The binder covers an arginine-rich helical face of recombination endonuclease VII from Actinomycetes, together with neighbouring loops and a short stretch of strand. It is a 63-residue minibinder that meets this surface mainly through its first and third helices. All structures and binding effects described here are computed, not measured.

Target sequence: MSGRRRCKDCPADARSPRPAPHPGPRCASHHRLEKQRRRTAAHERRVRDTYGLAPGDYDKLLRFQGGRCAICTRGKGISKRLAVDHDHACCPGPTSCGKCVRGLVCGRCNSVLAHARDAIEFFDRATAYLINPPARRLKGTT

Starting binder: MDKILRQLNDAEEEYEDDDPEHYKTLVKFAKEVRRMMKNGYSPEAVLKVEYKVVSYLDKIEMQ

## Trial 1

The replacement modeled is Leu57Asp, and it appears to impair binding. In helix 3, Leu57 rests against target Arg46. Aspartate could in principle pair with that arginine, yet the variant has no reliable placement, suggesting that nonpolar contact matters more here than charge. The starting design remains the running best.

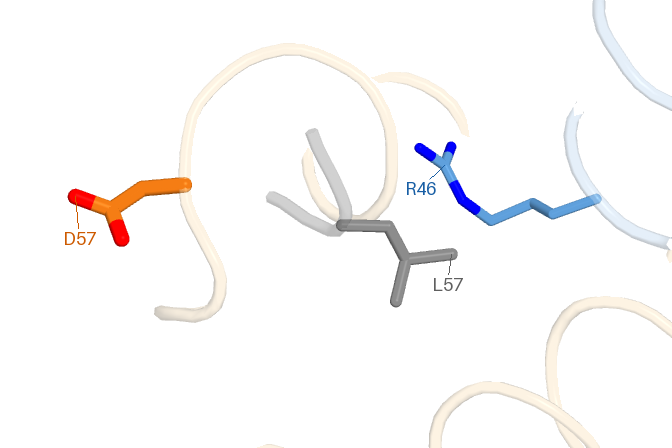
Leu57Asp overlaid on the earlier pose near target Arg46, with the old side chain gray, the new one orange and target residues blue. Throughout, dashed lines are the polar contacts of just the one model drawn; a bond that most other predictions lack is treated as absent in the text.

## Trial 2

For Glu14Asp/Asp17Arg/Leu57Ile, predicted binding shows a loss relative to the running best. Glu14, in helix 1, forms a salt bridge with target Arg39, loop residue Asp17 grazes target Pro23 and His31, and Leu57 meets target Arg46. The variant cannot be placed with confidence. A shorter acid or an extra positive charge may suit this basic surface poorly, but neither is tested alone.

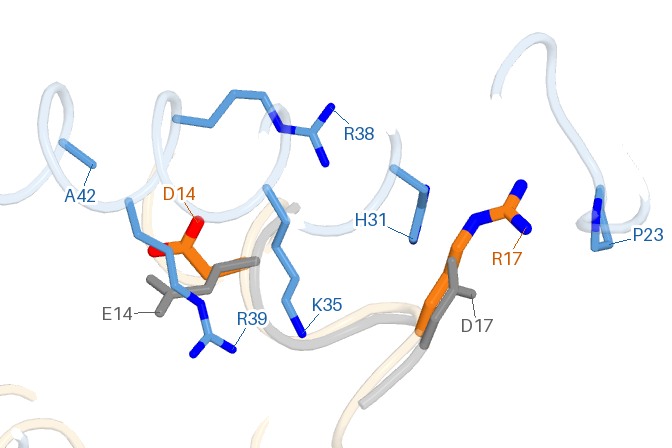
Glu14Asp and Asp17Arg with target Pro23, His31, Lys35, Arg38, Arg39 and Ala42.

## Trial 3

With Lys3Arg/Arg6Met/Tyr15Ile in place, the binder is predicted to underperform the running best. In helix 1, Lys3 lies against target Asp49, Arg6 brushes it, and Tyr15 has no consistent partner. No dependable pose emerges. Methionine removes a positive charge near Asp49, though any of the replacements could be responsible.

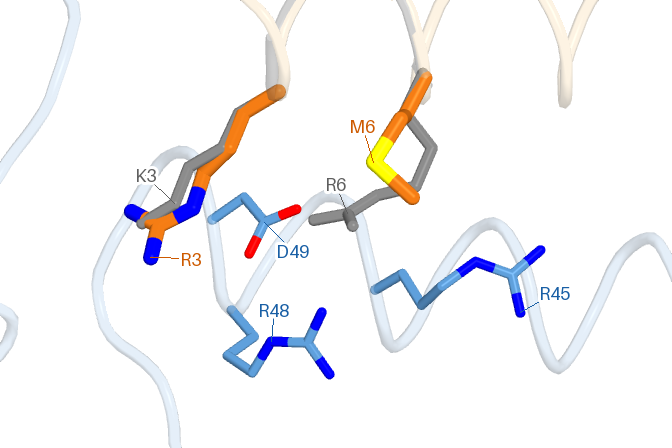
Lys3Arg and Arg6Met overlaid on the earlier pose near target Arg45, Arg48 and Asp49.

## Trial 4

Gln7Ile/Asp10Ala/Asp18Val is predicted to be strongly affinity-enhancing. Ile7 gives up the glutamine's hydrogen bond to target Thr50 and nestles against target Arg46, Asp49 and Thr50. Ala10 trades a salt bridge with target Arg45 for close contact with Arg45 and Arg46. In the loop, Val18 leans on target Arg39, whereas the aspartate paired with target Lys35.

Elsewhere, binder Glu13 takes over the bridge to Arg45, Lys3 moves from Asp49 to hydrogen-bond with target Thr95, and Glu14 leaves Arg39 for target His43. Covering the aliphatic stems of the arginines plausibly helps, although the credit belongs to the set. This becomes the running best.

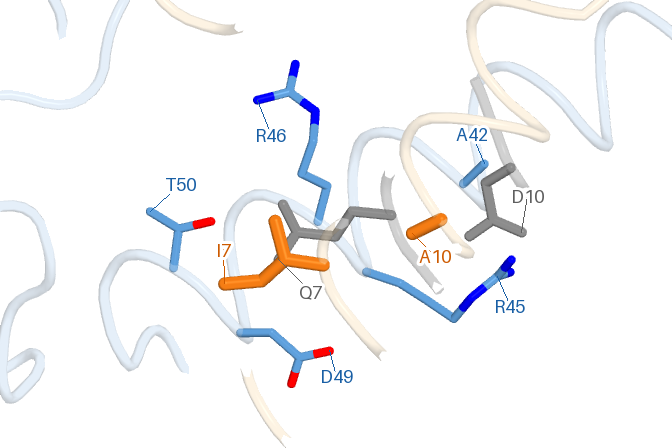
Gln7Ile and Asp10Ala with target Ala42, Arg45, Arg46, Asp49 and Thr50.

## Trial 5

Modeling Met62Thr suggests that it enhances binding. At the end of helix 3, methionine contacts target Gly107, while threonine meets both Gly107 and Ala83. Binder Glu61 gains a backbone hydrogen bond to target Arg81, and binder Glu50 settles against target Pro94. The smaller side chain may let the helix end seat more closely. Thr62 joins the running best.

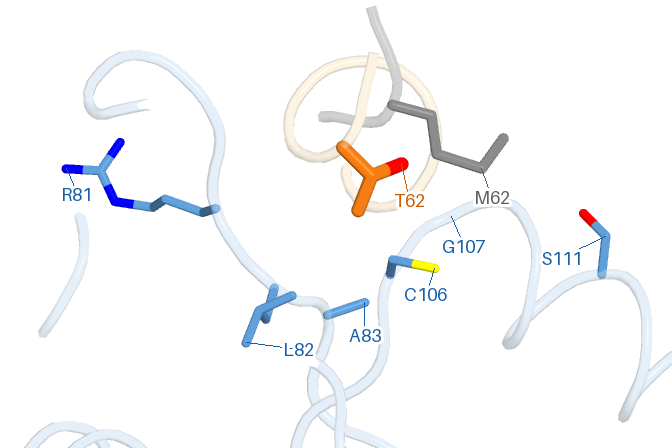
Met62Thr with target Arg81, Leu82, Ala83, Cys106, Gly107 and Ser111.

## Trial 6

For Ala11Ile/Leu47Val/Glu50Lys, the computed result is a large loss relative to the running best. Ala11 sits at the edge of target Arg46, Leu47 skims target Gly93 and Pro94, and Glu50 rests on Pro94. The variant finds no convincing pose. Crowding at position 11 and charge reversal at position 50 are both possible causes.

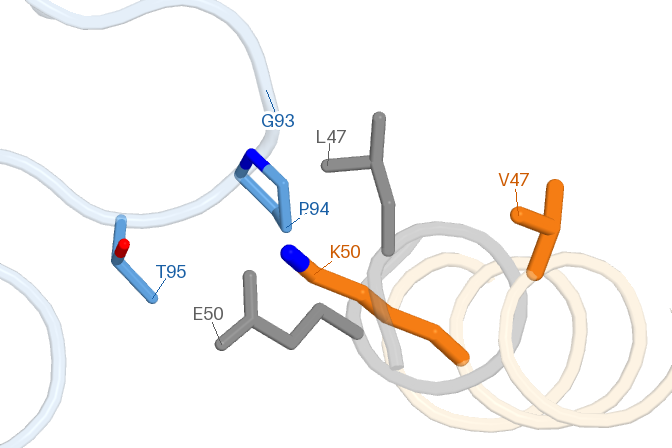
Glu50Lys and Leu47Val with target Gly93, Pro94 and Thr95.

## Trial 7

With Asp2Glu/Tyr51Glu/Leu57Ile in place, the binder is expected to roughly match the running best. Position 2 stays out of the interface, and Ile57 keeps the leucine's contact with target Arg46. Binder Tyr51 lies over target Gly93 and Pro94 and hydrogen-bonds to the Pro92 backbone, whereas glutamate only grazes Pro94. New contacts, binder Glu50 with target Thr95 and Glu61 with target Arg81, may compensate. The replacements are not kept.

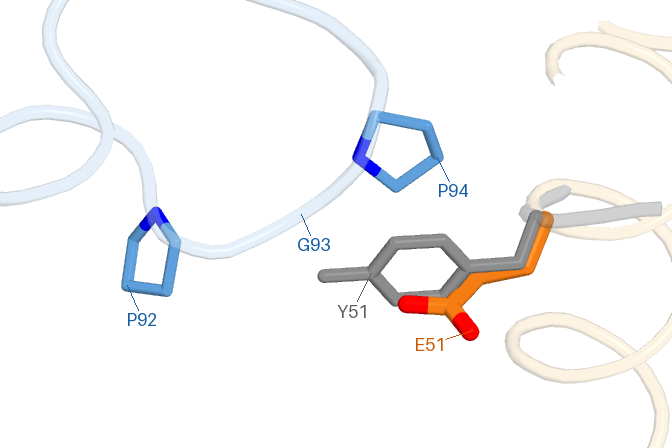
Tyr51Glu with target Pro92, Gly93 and Pro94.

## Trial 8

Glu13Val is predicted to be strongly affinity-reducing. Glu13 lies against target Ala42 and forms a salt bridge with target Arg45. With valine, the placement becomes unreliable, probably because the charge pair is lost. Valine's modest helix propensity may add to the cost.

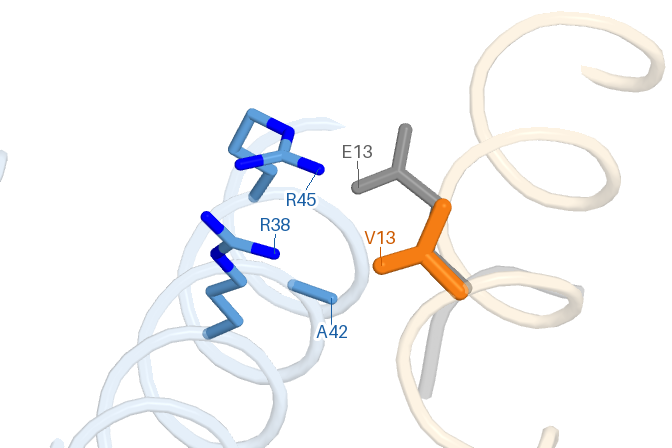
Glu13Val overlaid on the earlier pose near target Arg38, Ala42 and Arg45.

## Trial 9

The model of Ala11Val points to severely impaired binding. Alanine makes only slight contact with target Arg46, yet valine leaves no trustworthy pose. That contact explains little, but this result and the earlier isoleucine variant suggest that helix 1 cannot accommodate a larger, branched residue here.

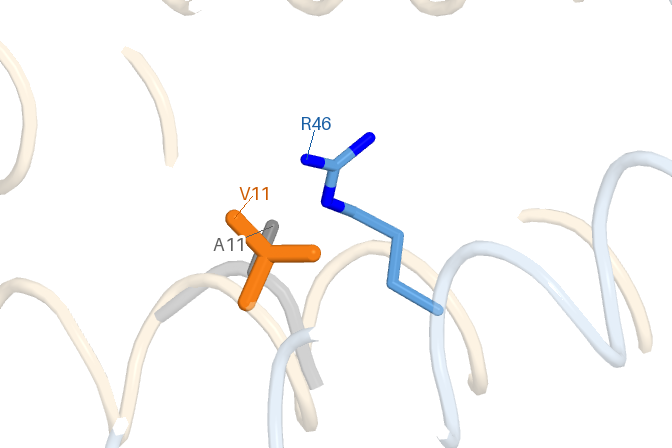
Ala11Val overlaid on the earlier pose near target Arg46.

## Trial 10

The Ile7Tyr variant shows a large predicted loss against the running best. Isoleucine fits among target Arg46, Asp49 and Thr50, whereas the tyrosine variant cannot be confidently positioned. The aromatic ring is probably too large for this niche.

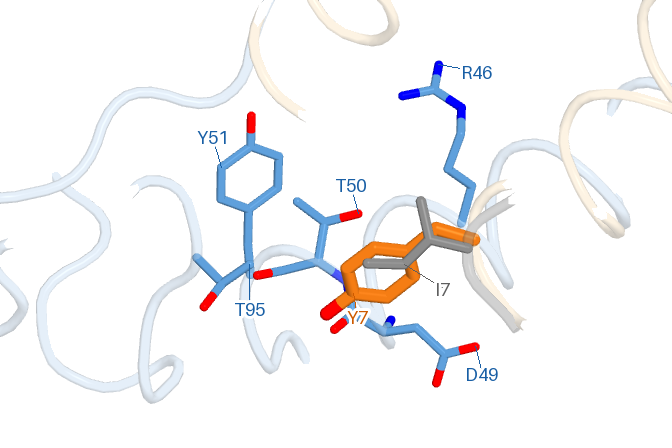
Ile7Tyr overlaid on the earlier pose near target Arg46, Asp49, Thr50, Tyr51 and Thr95.

## Trial 11

Carrying Ala10Ile/Glu13Ser, the binder is predicted to fall far below the running best. Ile10 keeps the alanine's contact with target Arg45 but loses Arg46. Ser13 gives up target Ala42 and the Arg45 salt bridge for a backbone hydrogen bond with target Arg38. The pose shifts, and although binder Glu14 now pairs with Arg45, Lys3, Arg6 and Ile7 lose their links to target Thr95, Asp49 and Thr50, respectively. Added bulk, lost charge or both may displace helix 1.

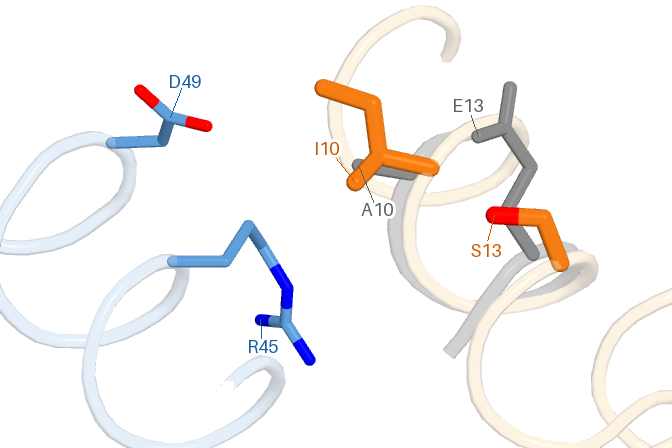
Ala10Ile and Glu13Ser with target Arg45 and Asp49, the old binder overlaid on the new pose.

## Trial 12

Glu13Leu is computed to reduce affinity sharply. No credible pose remains to replace the glutamate's contacts with target Ala42 and Arg45. Leucine is comfortable in helices, so the likelier common problem with valine, serine and leucine is the missing negative charge.

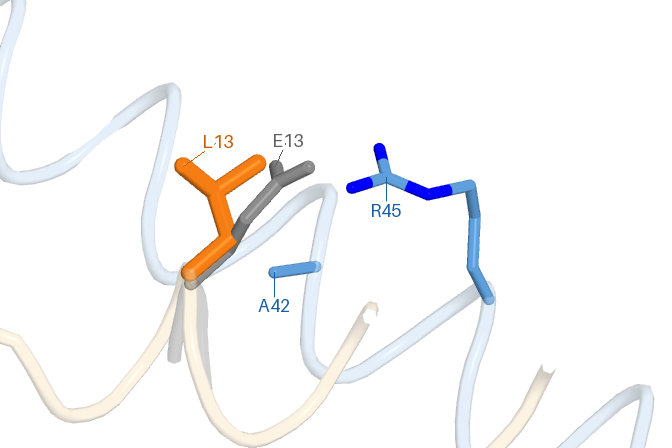
Glu13Leu overlaid on the earlier pose near target Ala42 and Arg45.

## Trial 13

Modeled together, Leu57Ile/Asp58Ala appear to enhance binding. Ile57 preserves the contact with target Arg46. Asp58 hydrogen-bonds to target Tyr51, while alanine has no lasting partner. Binder Glu14 gains contact with target Ala42, and Ala10 loses Arg45. These contacts do not explain the gain well, although alanine favors helices and costs less to desolvate than aspartate. Both replacements enter the running best.

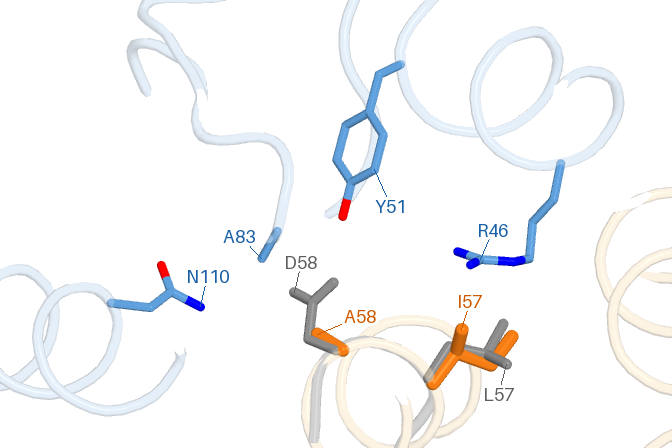
Asp58Ala and Leu57Ile with target Arg46, Tyr51, Ala83 and Asn110.

## Trial 14

For Glu61Met, predicted binding drops steeply from the running best. Glu61 forms a salt bridge with target Arg46 and lies along target Arg81, sharing a backbone hydrogen bond with it. Methionine only brushes these residues and target Lys80 and Leu82, and binder Ile7 also loses Arg46. The carboxylate seems to secure the end of helix 3 and may hold Arg46 in position.

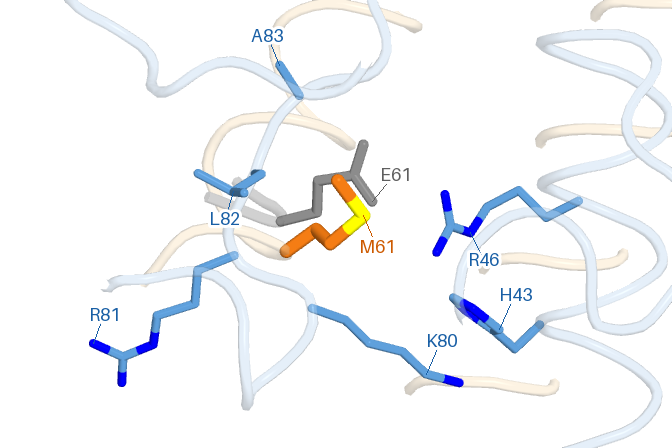
Glu61Met with target His43, Arg46, Lys80, Arg81, Leu82 and Ala83.

## Trial 15

With Ile7Leu/Glu50Arg, the binder is expected to underperform the running best by a wide margin. Leu7 retains target Arg46 but loses Asp49 and Thr50, and Arg50 abandons the glutamate's contacts with target Pro94 and Thr95. Binder Lys3 and Arg6 also release target Thr95 and Asp49. Side-chain shape at position 7 and charge at position 50 may both matter, but their effects are not separated.

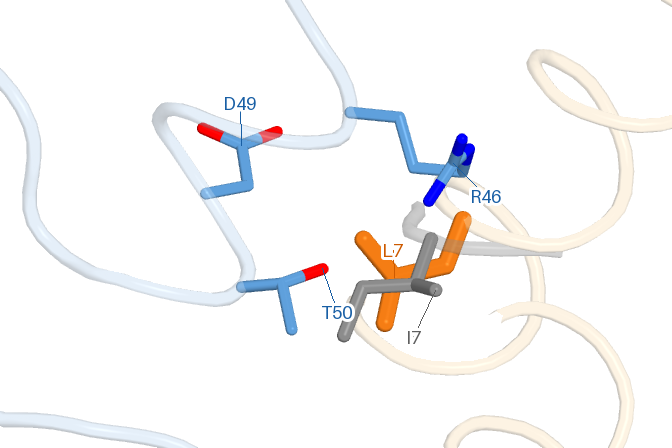
Ile7Leu with target Arg46, Asp49 and Thr50.

## Trial 16

The prediction for Glu14Gly is strongly affinity-reducing. In the running best, Glu14 lies against target Ala42, His43 and Arg46 and forms salt bridges with Arg46 and Arg81. Glycine merely skims target Arg39 and Ala42, and may also loosen the helix. New bonds from binder Asp17 to target Lys35 and from Glu61 to Arg81 do not make up the difference.

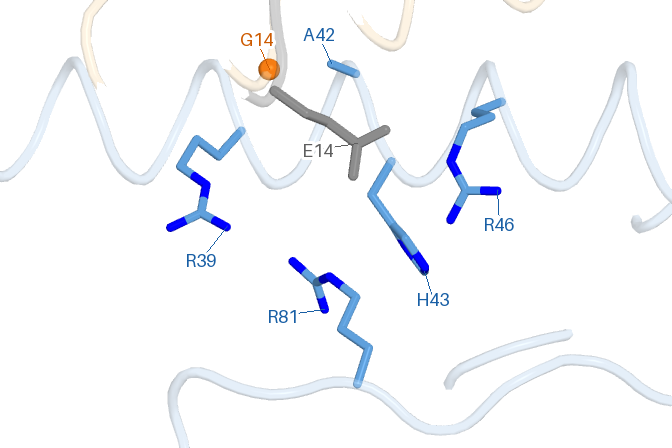
Glu14Gly with target Arg39, Ala42, His43, Arg46 and Arg81.

## Trial 17

In the model, Ile7Arg/Ala10Met appears to impair binding greatly. Ile7 and Ala10 both sit against target Arg46, with Ile7 also reaching Asp49 and Thr50. The variant has no well-defined placement. Longer side chains probably crowd this patch, and Arg7 would bring like charges together.

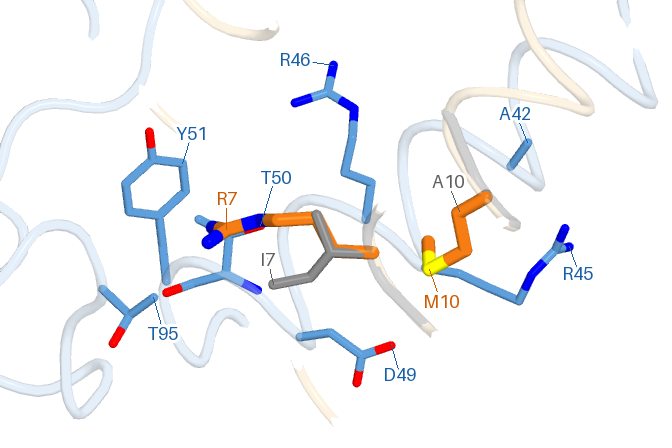
Ile7Arg and Ala10Met overlaid on the earlier pose near target Ala42, Arg45, Arg46, Asp49, Thr50, Tyr51 and Thr95.

## Trial 18

For Val18Tyr/Tyr51Val, predicted binding is about level with the running best. Tyr18 keeps the valine's contact with target Arg39 and adds a hydrogen bond to the backbone of target Lys35. Val51 rests on target Pro94, as the tyrosine does. Both sites seem tolerant of size, unless opposing effects cancel. The running best stays unchanged.

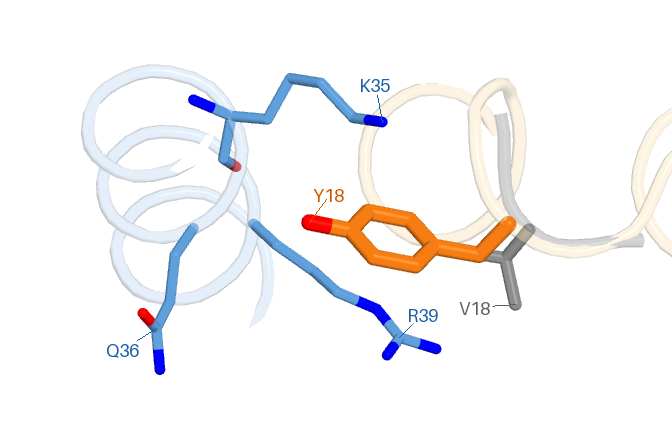
Val18Tyr with target Lys35, Gln36 and Arg39.

## Trial 19

With Gln63Met in place, the binder is predicted to perform much like the running best. The terminal glutamine grazes target Lys80, and methionine makes a backbone hydrogen bond with it. A bond at a presumably mobile chain end may be worth little, and the replacement is not adopted.

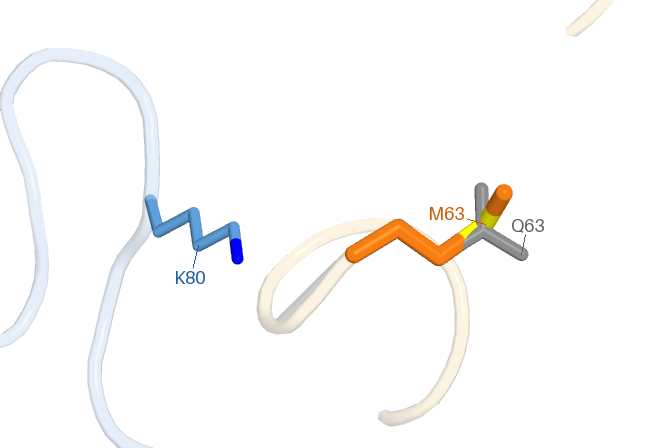
Gln63Met with target Lys80.

## The resulting design

The best design comes from trial 13 and carries Gln7Ile/Asp10Ala/Asp18Val/Leu57Ile/Asp58Ala/Met62Thr. It is predicted to bind far better than the starting binder, with a confidently modeled interface.

Final binder: MDKILRILNAAEEEYEDVDPEHYKTLVKFAKEVRRMMKNGYSPEAVLKVEYKVVSYIAKIETQ

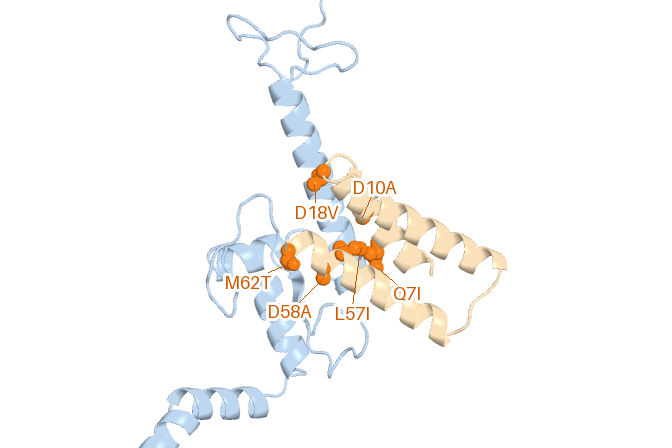
The final complex, with the target pale blue, the binder pale orange and side chains that differ from the start as orange spheres.

The predictions favor a binder that surrounds target Arg46 with compact nonpolar side chains and well-placed acids. Binder Ile7, Ala10 and Ile57 provide the nonpolar cover. Glu14 and Glu61 pair with Arg46 and also engage target Arg81, while Glu13 pairs with target Arg45. Replacing any one of these glutamates with the neutral residues tried carries a large predicted cost.

Around this core, binder Lys3 meets target Thr95, Arg6 pairs with target Asp49, and Asp17 and Val18 reach target Lys35 and Arg39. Binder Glu50, Tyr51 and Val54 cover target Pro94, and the small Thr62 is preferred to methionine beside target Ala83 and Gly107. Positions 2, 18, 51 and 63 look more permissive.

The models argue against enlarging Ala11, putting an aromatic ring at position 7 or placing aspartate at position 57. Bulk at position 10 and a positive charge at position 50 also look unfavorable, though these appear only in combinations. Extra polar bonds offer no assured benefit, since the largest predicted gain comes with three polar side chains turning nonpolar.